Q: Which surface of the target, a retroviral-like aspartic protease, does this nanobody cover?

Target: MVRVEKRIKAHKDGRILEATALFDTEKRRSYFSKEFAEKIGYEPYKEPKEVPLAVKGEYGKLIGDTTVYIEVEGYILPEREAIGVIEGLRVDAIIGLNMMESYGIYIENDEIKFRHIPPTSMII

Starting nanobody: EVQLVESGGGLVQPGRSLTLSCAASGFTFGINIMGWYRQAPGKQRELVAAILDTTPIYADSVKGRFTISRDNAKNSIYLQMNSLRPEDTALYYCAAYISLTKQLYWGQGTQVTVSS

Folding the sequences together gives this model.
């Protein structure tokens, strides 16, 4: 299984917003939709740019970024995450391979699992 | 060397209160996140409360009963635990994450037992 949808929380400047996130091993990076990013706050780019979204050559229009803490399954992922904002996403967020590998997040039987608890950016 | 020292645990009756303290020392860089985790026998360690920069967050099971606070001048955090229940019985750990070293540091834990 290469993808599953789960609820997450984004924390920015004292705001906490829930999002439906697609955990997707075929995406290299992590993204918010424009609509969700407008709610949490993001920095727009002057010049939108086209970026690859997946190993198989899918592309998206990157229009800005934001820095947040992400909460997954009741655990705060401990680094501030720089999340790109993509126009036209059909979910609030994509959690891609960059974050899944960093925090030991994997998909098993349509569920999110952690290789260690609490999740950290370093495996001892 | 980073050290986290918890205190304030003990045996209390249901409905009573306790305040836990955690003092951090031995670091030269800012602590990114500090918080409290707990672990009951046979269970996984779970988040209780944490402070993200200046914003507190809480597990659903303790929201409205527990309050986390931080005193940066003393490099300390506190957990005020009100309306304690037997299910709050656990070993409570202070944790600190330092982004520069990408290290999560743990205290030795302080036992809280809520029993008649």
């Amino acid at each position: 299984m290469v993808r599953v949808e789960k609820r997450i929380k984004a924390h920015k400047d004292g705001r906490i917003l829930e999002a439906t996130a697609l955990f997707d091993t075929e995406k290299r990076r992590s993204y918010f939709s424009k609509e969700f990013a407008e709610k949490i706050g993001y920095e727009p780019y002057k010049e939108p740019k086209e970026v690859p979204l997946a190993v198989k050559g899918e592309y998206g229009k990157l229009i800005g970024d934001t820095t947040v803490y992400i909460e997954v399954e009741g655990y705060i992922l401990p680094e501030r995450e720089a999340i790109g904002v993509i126009e036209g996403l059909r979910v609030d967020a994509i959690i891609g391979l960059n974050m899944m590998e960093s925090y030991g997040i994997y998909i098993e039987n349509d569920e999110i699992k952690f290789r260690h608890i609490p999740p950290t950016s370093m495996i001892i | 060397e980073v050290q986290l020292v918890e205190s304030g645990g003990g045996l209390v009756q249901p409905g009573r209160s306790l305040t836990l303290s955690c003092a951090a020392s031995g670091f030269t860089f800012g602590i990114n996140i500090m918080g409290w985790y707990r672990q009951a026998p046979g269970k996984q360690r779970e988040l209780v409360a944490a402070i993200l920069d200046t914003t507190p967050i809480y597990a659903d099971s303790v929201k409205g009963r527990f309050t986390i606070s931080r005193d940066n001048a003393k490099n300390s955090i506190y957990l005020q635990m009100n309306s304690l229940r037997p299910e709050d019985t656990a070993l409570y750990y202070c944790a600190a994450y330092i982004s520069l070293t990408k290290q999560l540091y743990w205290g030795q834990g302080t036992q809280v037992t809520v029993s008649s």

A: It covers a patch of strands and loops. Target His11, Tyr69, Ile76 and Pro78 offer packing surfaces, bordered by charged Glu79 and Arg80 and the loop around Pro118. The complexes are models, and every binding outcome is predicted from them rather than measured.

Q: What does T28I/T55S do?

A: This mutant ranks higher and becomes the parent, the design that receives further replacements. In CDR2, Thr55 rests against target Gly14, whereas Ser55 hydrogen-bonds to its backbone. Binder position 28 makes no lasting contact either way. The new bond may help, but the nanobody also shifts, gaining packing on target Tyr69 and losing it on Pro118 and Thr120.

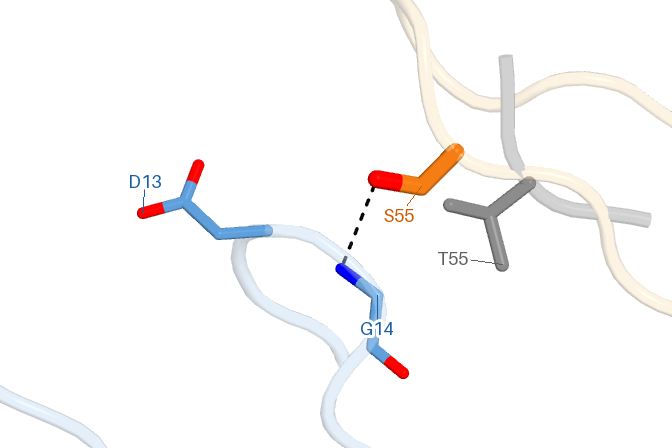
T55S beside target Asp13 and Gly14, with the old side chain gray, the new one orange and target residues blue. Dashes in these pictures mark polar contacts in a single prediction; the discussion ignores those that don't recur across predictions.

Q: And L52V/I57M?

A: Computed binding goes down sharply. The parent's Leu52 lies against target His11, Tyr69 and Ile76, and its Ile57 also meets Ile76. The mutant cannot be placed reliably. Shorter valine may fail to span this patch, though methionine could share the blame.

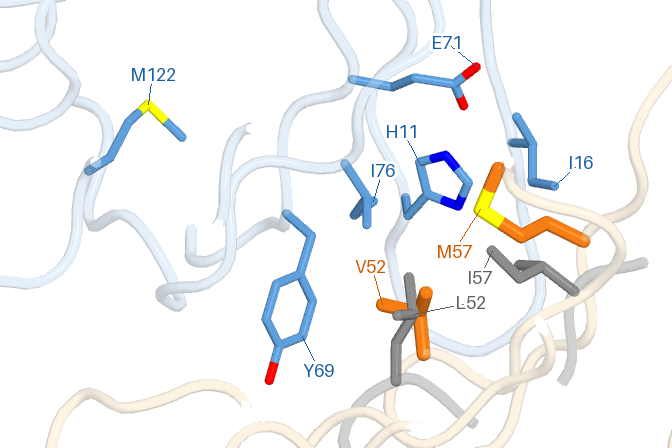
L52V/I57M near target His11, Tyr69 and Ile76.

Q: How does I57V/L104Y fare?

A: It is a better predicted binder, and both replacements are kept. Val57 retains the contact with target Ile76 and adds His11. In CDR3, Leu104 only grazes target Pro119, while Tyr104 packs against Pro78 and Pro119. Aromatic rings sit well on prolines, a plausible source of the gain.

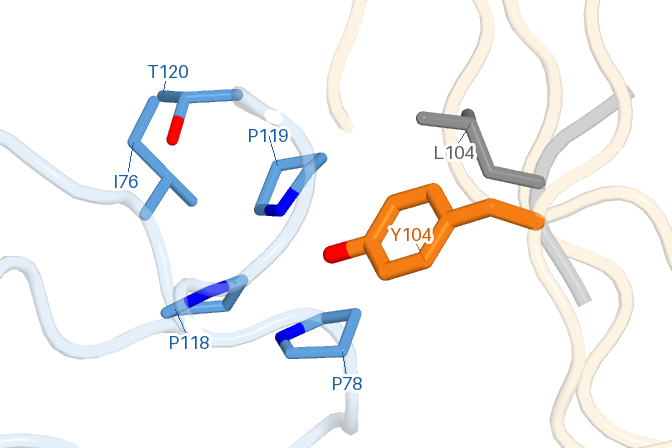
L104Y near target Pro78, Pro118 and Pro119.

Q: What about S55T/Y104V?

A: It ranks far below the parent. Thr55 trades the hydrogen bond to target Gly14 for simple packing, and Val104 meets target Thr120 instead of the prolines as the nanobody moves. Both features proposed to explain the earlier gains disappear together.

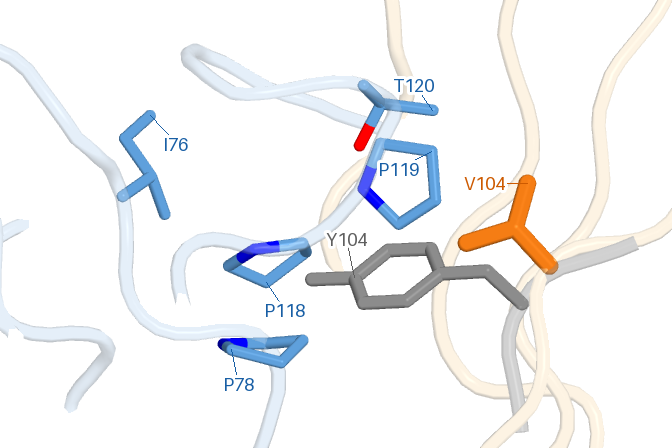
Y104V near target Pro78, Pro119 and Thr120.

Q: What happens with Y97F/S99G?

A: This is expected to reduce affinity greatly. The parent's Tyr97 packs against target Pro78 and Glu79, and both it and Ser99 hydrogen-bond to Glu79. No dependable complex emerges for the mutant, perhaps because removing both hydroxyls deprives that carboxylate of partners.

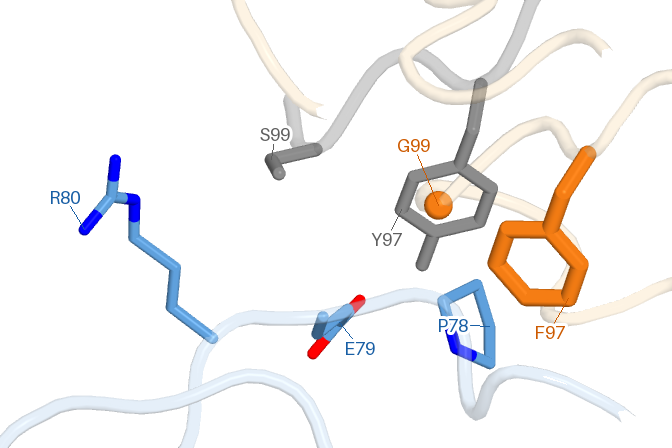
Y97F/S99G beside target Pro78, Glu79 and Arg80.

Q: And I33M/S99I?

A: It is inferior by the score. In CDR1, Ile33 touches target Tyr69 and Pro78, but Met33 keeps only Pro78. Ile99 leans on target Glu79 without serine's hydrogen bond. The nanobody shifts, drawing its Leu52 off target His11 and Ile76, and new contacts from framework Tyr37 apparently do not compensate.

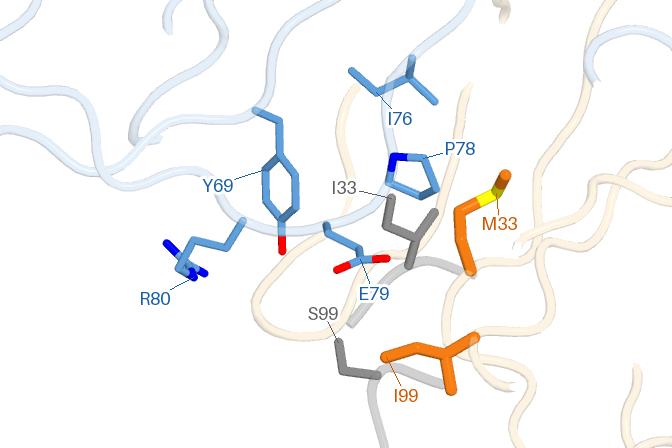
I33M/S99I near target Tyr69, Pro78 and Glu79.

Q: What does I33Y do alone?

A: It gives a much poorer predicted binder, with no trustworthy placement. Ile33 fits against target Tyr69 and Pro78, and a tyrosine ring is probably too bulky for that space.

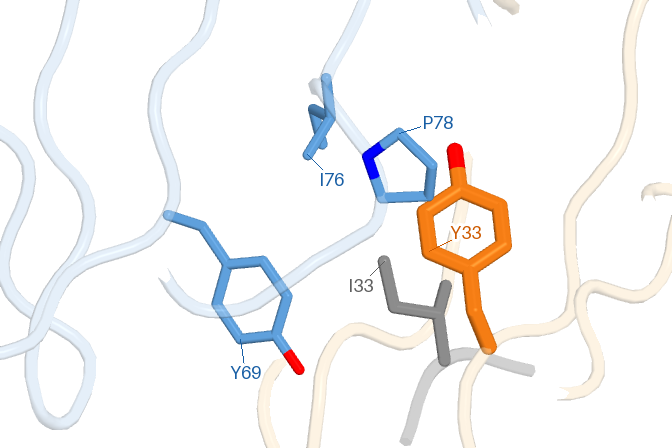
I33Y beside target Tyr69, Ile76 and Pro78.

Q: How about L52Y/Y104N?

A: Computed binding falls steeply, and the mutant's position is uncertain. Tyr52 may crowd target His11, Tyr69 and Ile76, where leucine fits, while small, polar Asn104 lacks the ring that covers target Pro78 and Pro119.

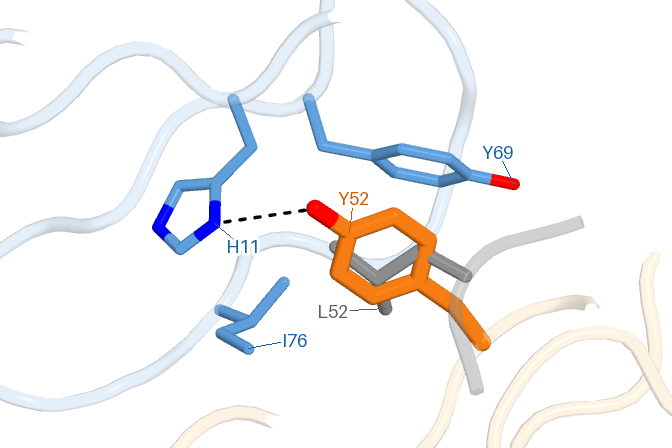
L52Y beside target His11, Tyr69 and Ile76.

Q: What comes of N32K/Y97K?

A: It ranks much lower. Binder Asn32 hydrogen-bonds to target Tyr69 and the Pro78 backbone and rests on Arg80, while binder Tyr97 holds Glu79. The mutant has no convincing fit. Lysine could in principle pair with Glu79, but probably reproduces neither asparagine's short-range bonds nor tyrosine's flat surface.

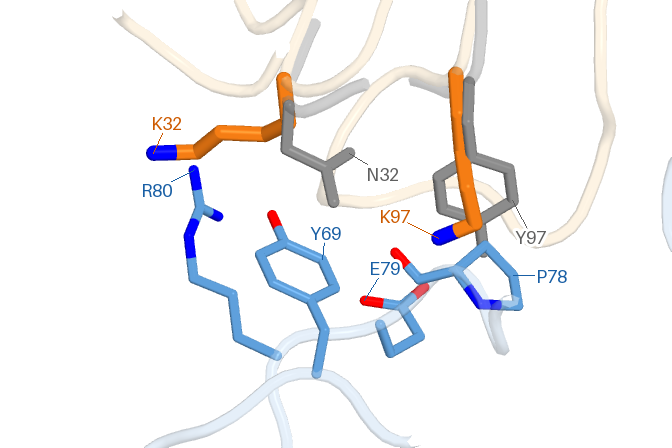
N32K/Y97K laid onto the parent's pose, near target Tyr69, Pro78, Glu79 and Arg80.

Q: And I33R/L52F?

A: It is far inferior by the score and yields no reliable contacts. The parent's Ile33 and Leu52 both press on target Tyr69. A long charged chain and a larger ring plausibly disrupt that compact, nonpolar packing.

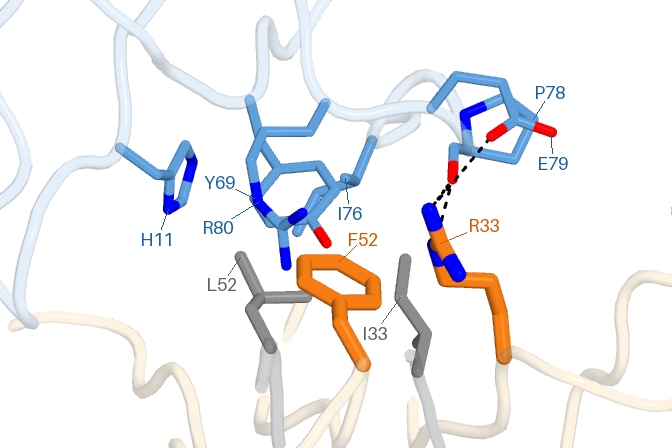
I33R/L52F near target His11, Tyr69, Ile76 and Pro78.

Q: What is predicted for N32R/I33F/D53W?

A: A large drop in computed binding, with no settled arrangement. Binder Asp53 packs against and hydrogen-bonds to target Tyr69, and forms a salt bridge with Arg80. Tryptophan removes that charge, and all three replacements enlarge residues touching Tyr69, so crowding is also likely.

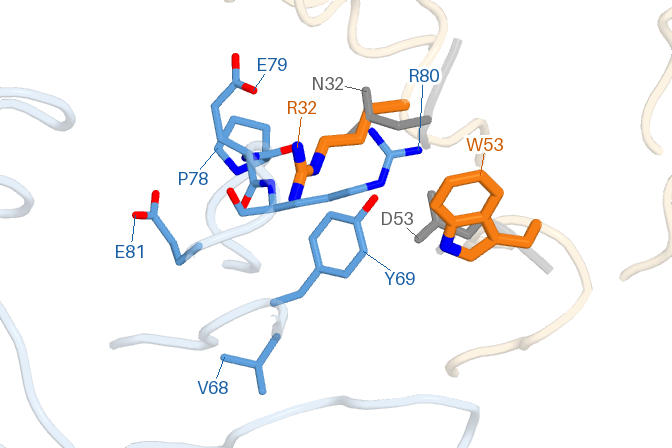
D53W and N32R laid onto the parent's pose, near target Tyr69, Pro78 and Arg80.

Q: What about D53R/Y104M?

A: It is a far poorer predicted binder, and its geometry is unresolved. Arg53 would put a positive charge where aspartate pairs with target Arg80, suggesting repulsion. Met104 also gives up the ring against target Pro78 and Pro119, so charge may be only part of the cause.

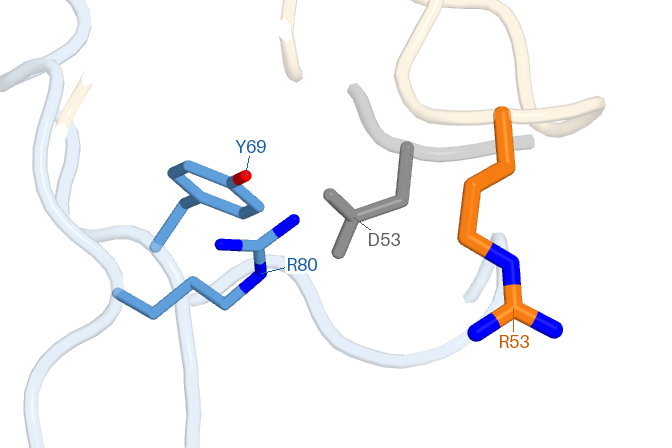
D53R laid onto the parent's pose, beside target Tyr69 and Arg80.

Q: And I33E/D53K/Y97V?

A: This is expected to reduce affinity severely, and no credible complex results. Glu33 brings charge to nonpolar packing on target Tyr69 and Pro78, Lys53 reverses the charge facing target Arg80, and Val97 has no hydroxyl for target Glu79. Any of these could contribute.

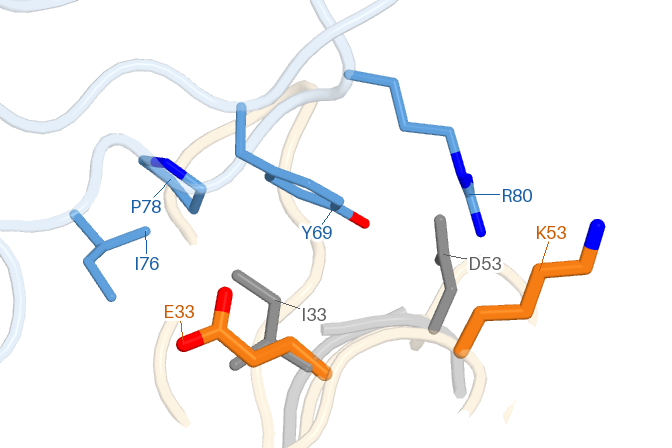
D53K and I33E laid onto the parent's pose, near target Tyr69, Pro78 and Arg80.

Q: How does I98S fare?

A: It is superior by the score and becomes the parent. Neither isoleucine nor serine at this CDR3 position holds a steady contact with the target. Nearby, binder Lys102 gains packing on target Glu79 while binder Ser99 loses its hydrogen bond there. The loop may settle differently, but the contacts do not clearly explain the gain.

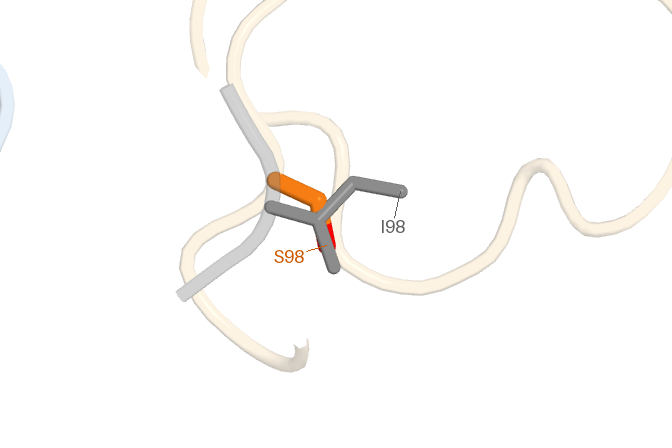
I98S, with no target residue close enough to draw.

Q: What does I33N/Y104T do?

A: It ranks far lower. In this parent, Tyr104 contacts target Pro78, Ile123 and Ile124 and hydrogen-bonds to the Ile124 backbone; Thr104 merely brushes Pro78 and Thr120. Asn33 gains hydrogen bonds to target Tyr69 and the Pro78 backbone, but loses isoleucine's packing on Pro78. The nanobody shifts and its Asn32 loses its own bond to that backbone, so the new bonds seem poor compensation.

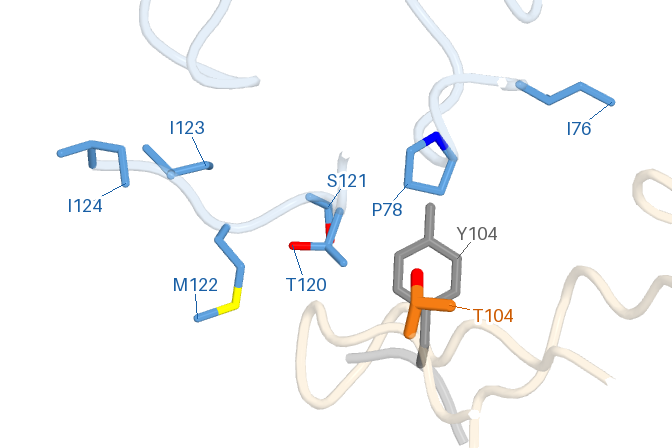
Y104T near target Pro78, Thr120, Ile123 and Ile124.

Q: And S99Y/L100S/T101S?

A: Computed binding goes up, and all three are carried forward. Tyr99, like serine, only skims target Glu79, binder position 100 stays out of steady contact, and Ser101 newly grazes target Ile123. The benefit may be indirect: the nanobody repositions, bringing its Tyr37 and Tyr104 onto target Pro118 and its Lys102 onto Ile123.

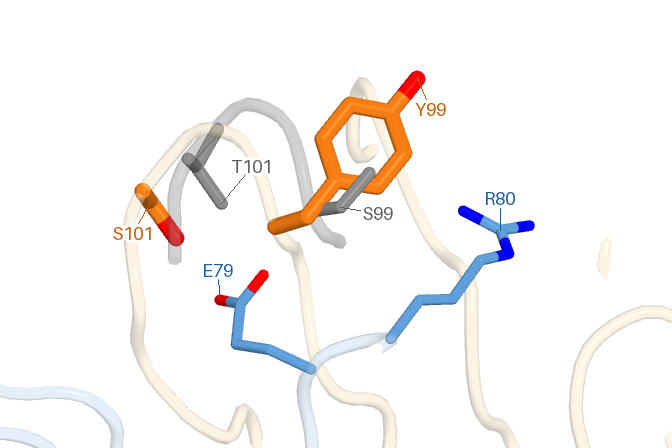
S99Y and T101S with target Glu79 and Arg80.

Q: What happens with V57S/Y97F?

A: It is a much poorer predicted binder that cannot be placed with confidence. Ser57 shrinks the nonpolar surface that valine presents to target His11, and Phe97 cannot make tyrosine's hydrogen bond to target Glu79. Both mutants containing Y97F fare badly, which points to the hydroxyl without isolating it.

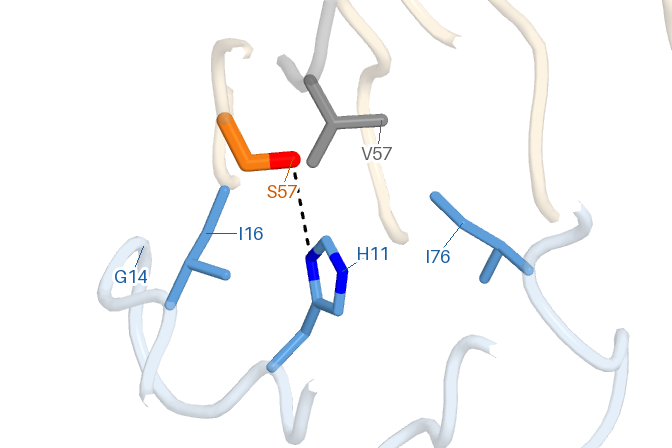
V57S near target His11, Gly14 and Ile76.

Q: What about Y104T alone?

A: It ranks lower than the parent. Tyr104 here covers target Pro78, Pro118 and Thr120, whereas threonine scarcely reaches Thr120, Ser121 and Ile123. Binder Tyr37 also loses target Pro118. This single replacement shows that tyrosine contributes to the prediction, probably through its reach and broad ring.

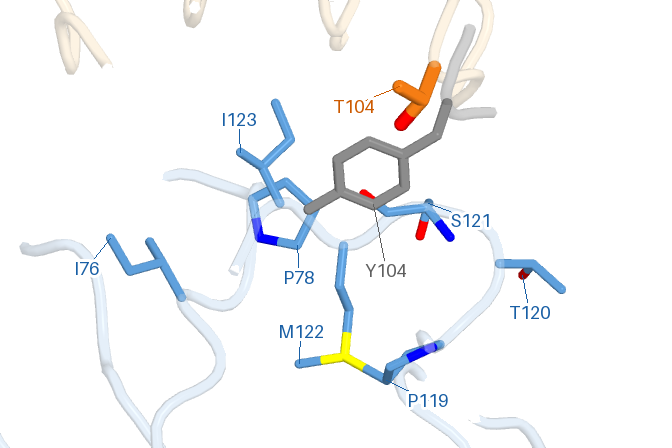
Y104T near target Pro78, Thr120, Ser121 and Ile123.

Q: Which design ranks highest overall?

A: The one carrying T28I/T55S/I57V/I98S/S99Y/L100S/T101S/L104Y, a far better predicted binder than the start, with a confidently modeled interface.

Its sequence: EVQLVESGGGLVQPGRSLTLSCAASGFIFGINIMGWYRQAPGKQRELVAAILDTSPVYADSVKGRFTISRDNAKNSIYLQMNSLRPEDTALYYCAAYSYSSKQYYWGQGTQVTVSS

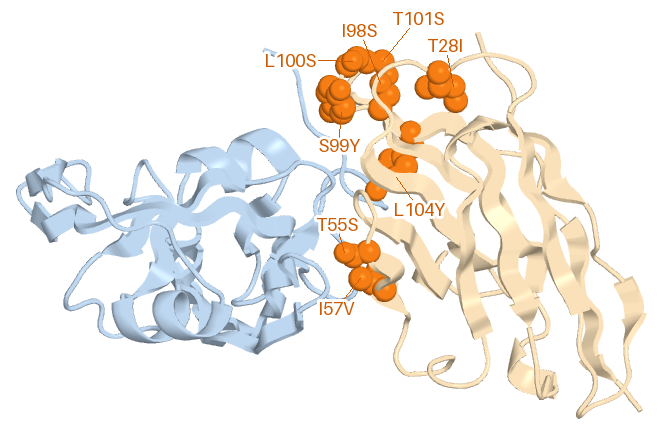
The whole final complex, with the target pale blue, the binder pale orange and side chains that differ from the start as orange spheres.

Q: What does this target want from a binder?

A: The predictions favor compact aliphatic side chains on the patch formed by target His11, Tyr69, Ile76 and Pro78, supplied by binder Ile33, Leu52 and Val57. Around these, they favor matched polar partners: binder Asn32 for Tyr69 and the Pro78 backbone, binder Asp53 for Tyr69 and Arg80, binder Ser55 for the Gly14 backbone, and binder Tyr97 and Lys102 for a hydrogen bond and a salt bridge to Glu79. Target prolines suit aromatic rings, with binder Tyr104 spanning Pro78 and Pro118, and framework Tyr37 and Trp106 joining it on Pro118.

Binder positions 98 to 101 have room for change. The predictions argue against bulky rings at binder positions 33 and 52, charge at 33, positive residues at 32 and 53 near target Arg80, losing the Tyr97 hydroxyl, and small side chains at 104. Single replacements support the preferences for Ile33 and Tyr104; the other interface preferences are inferred from combined replacements and modeled contacts.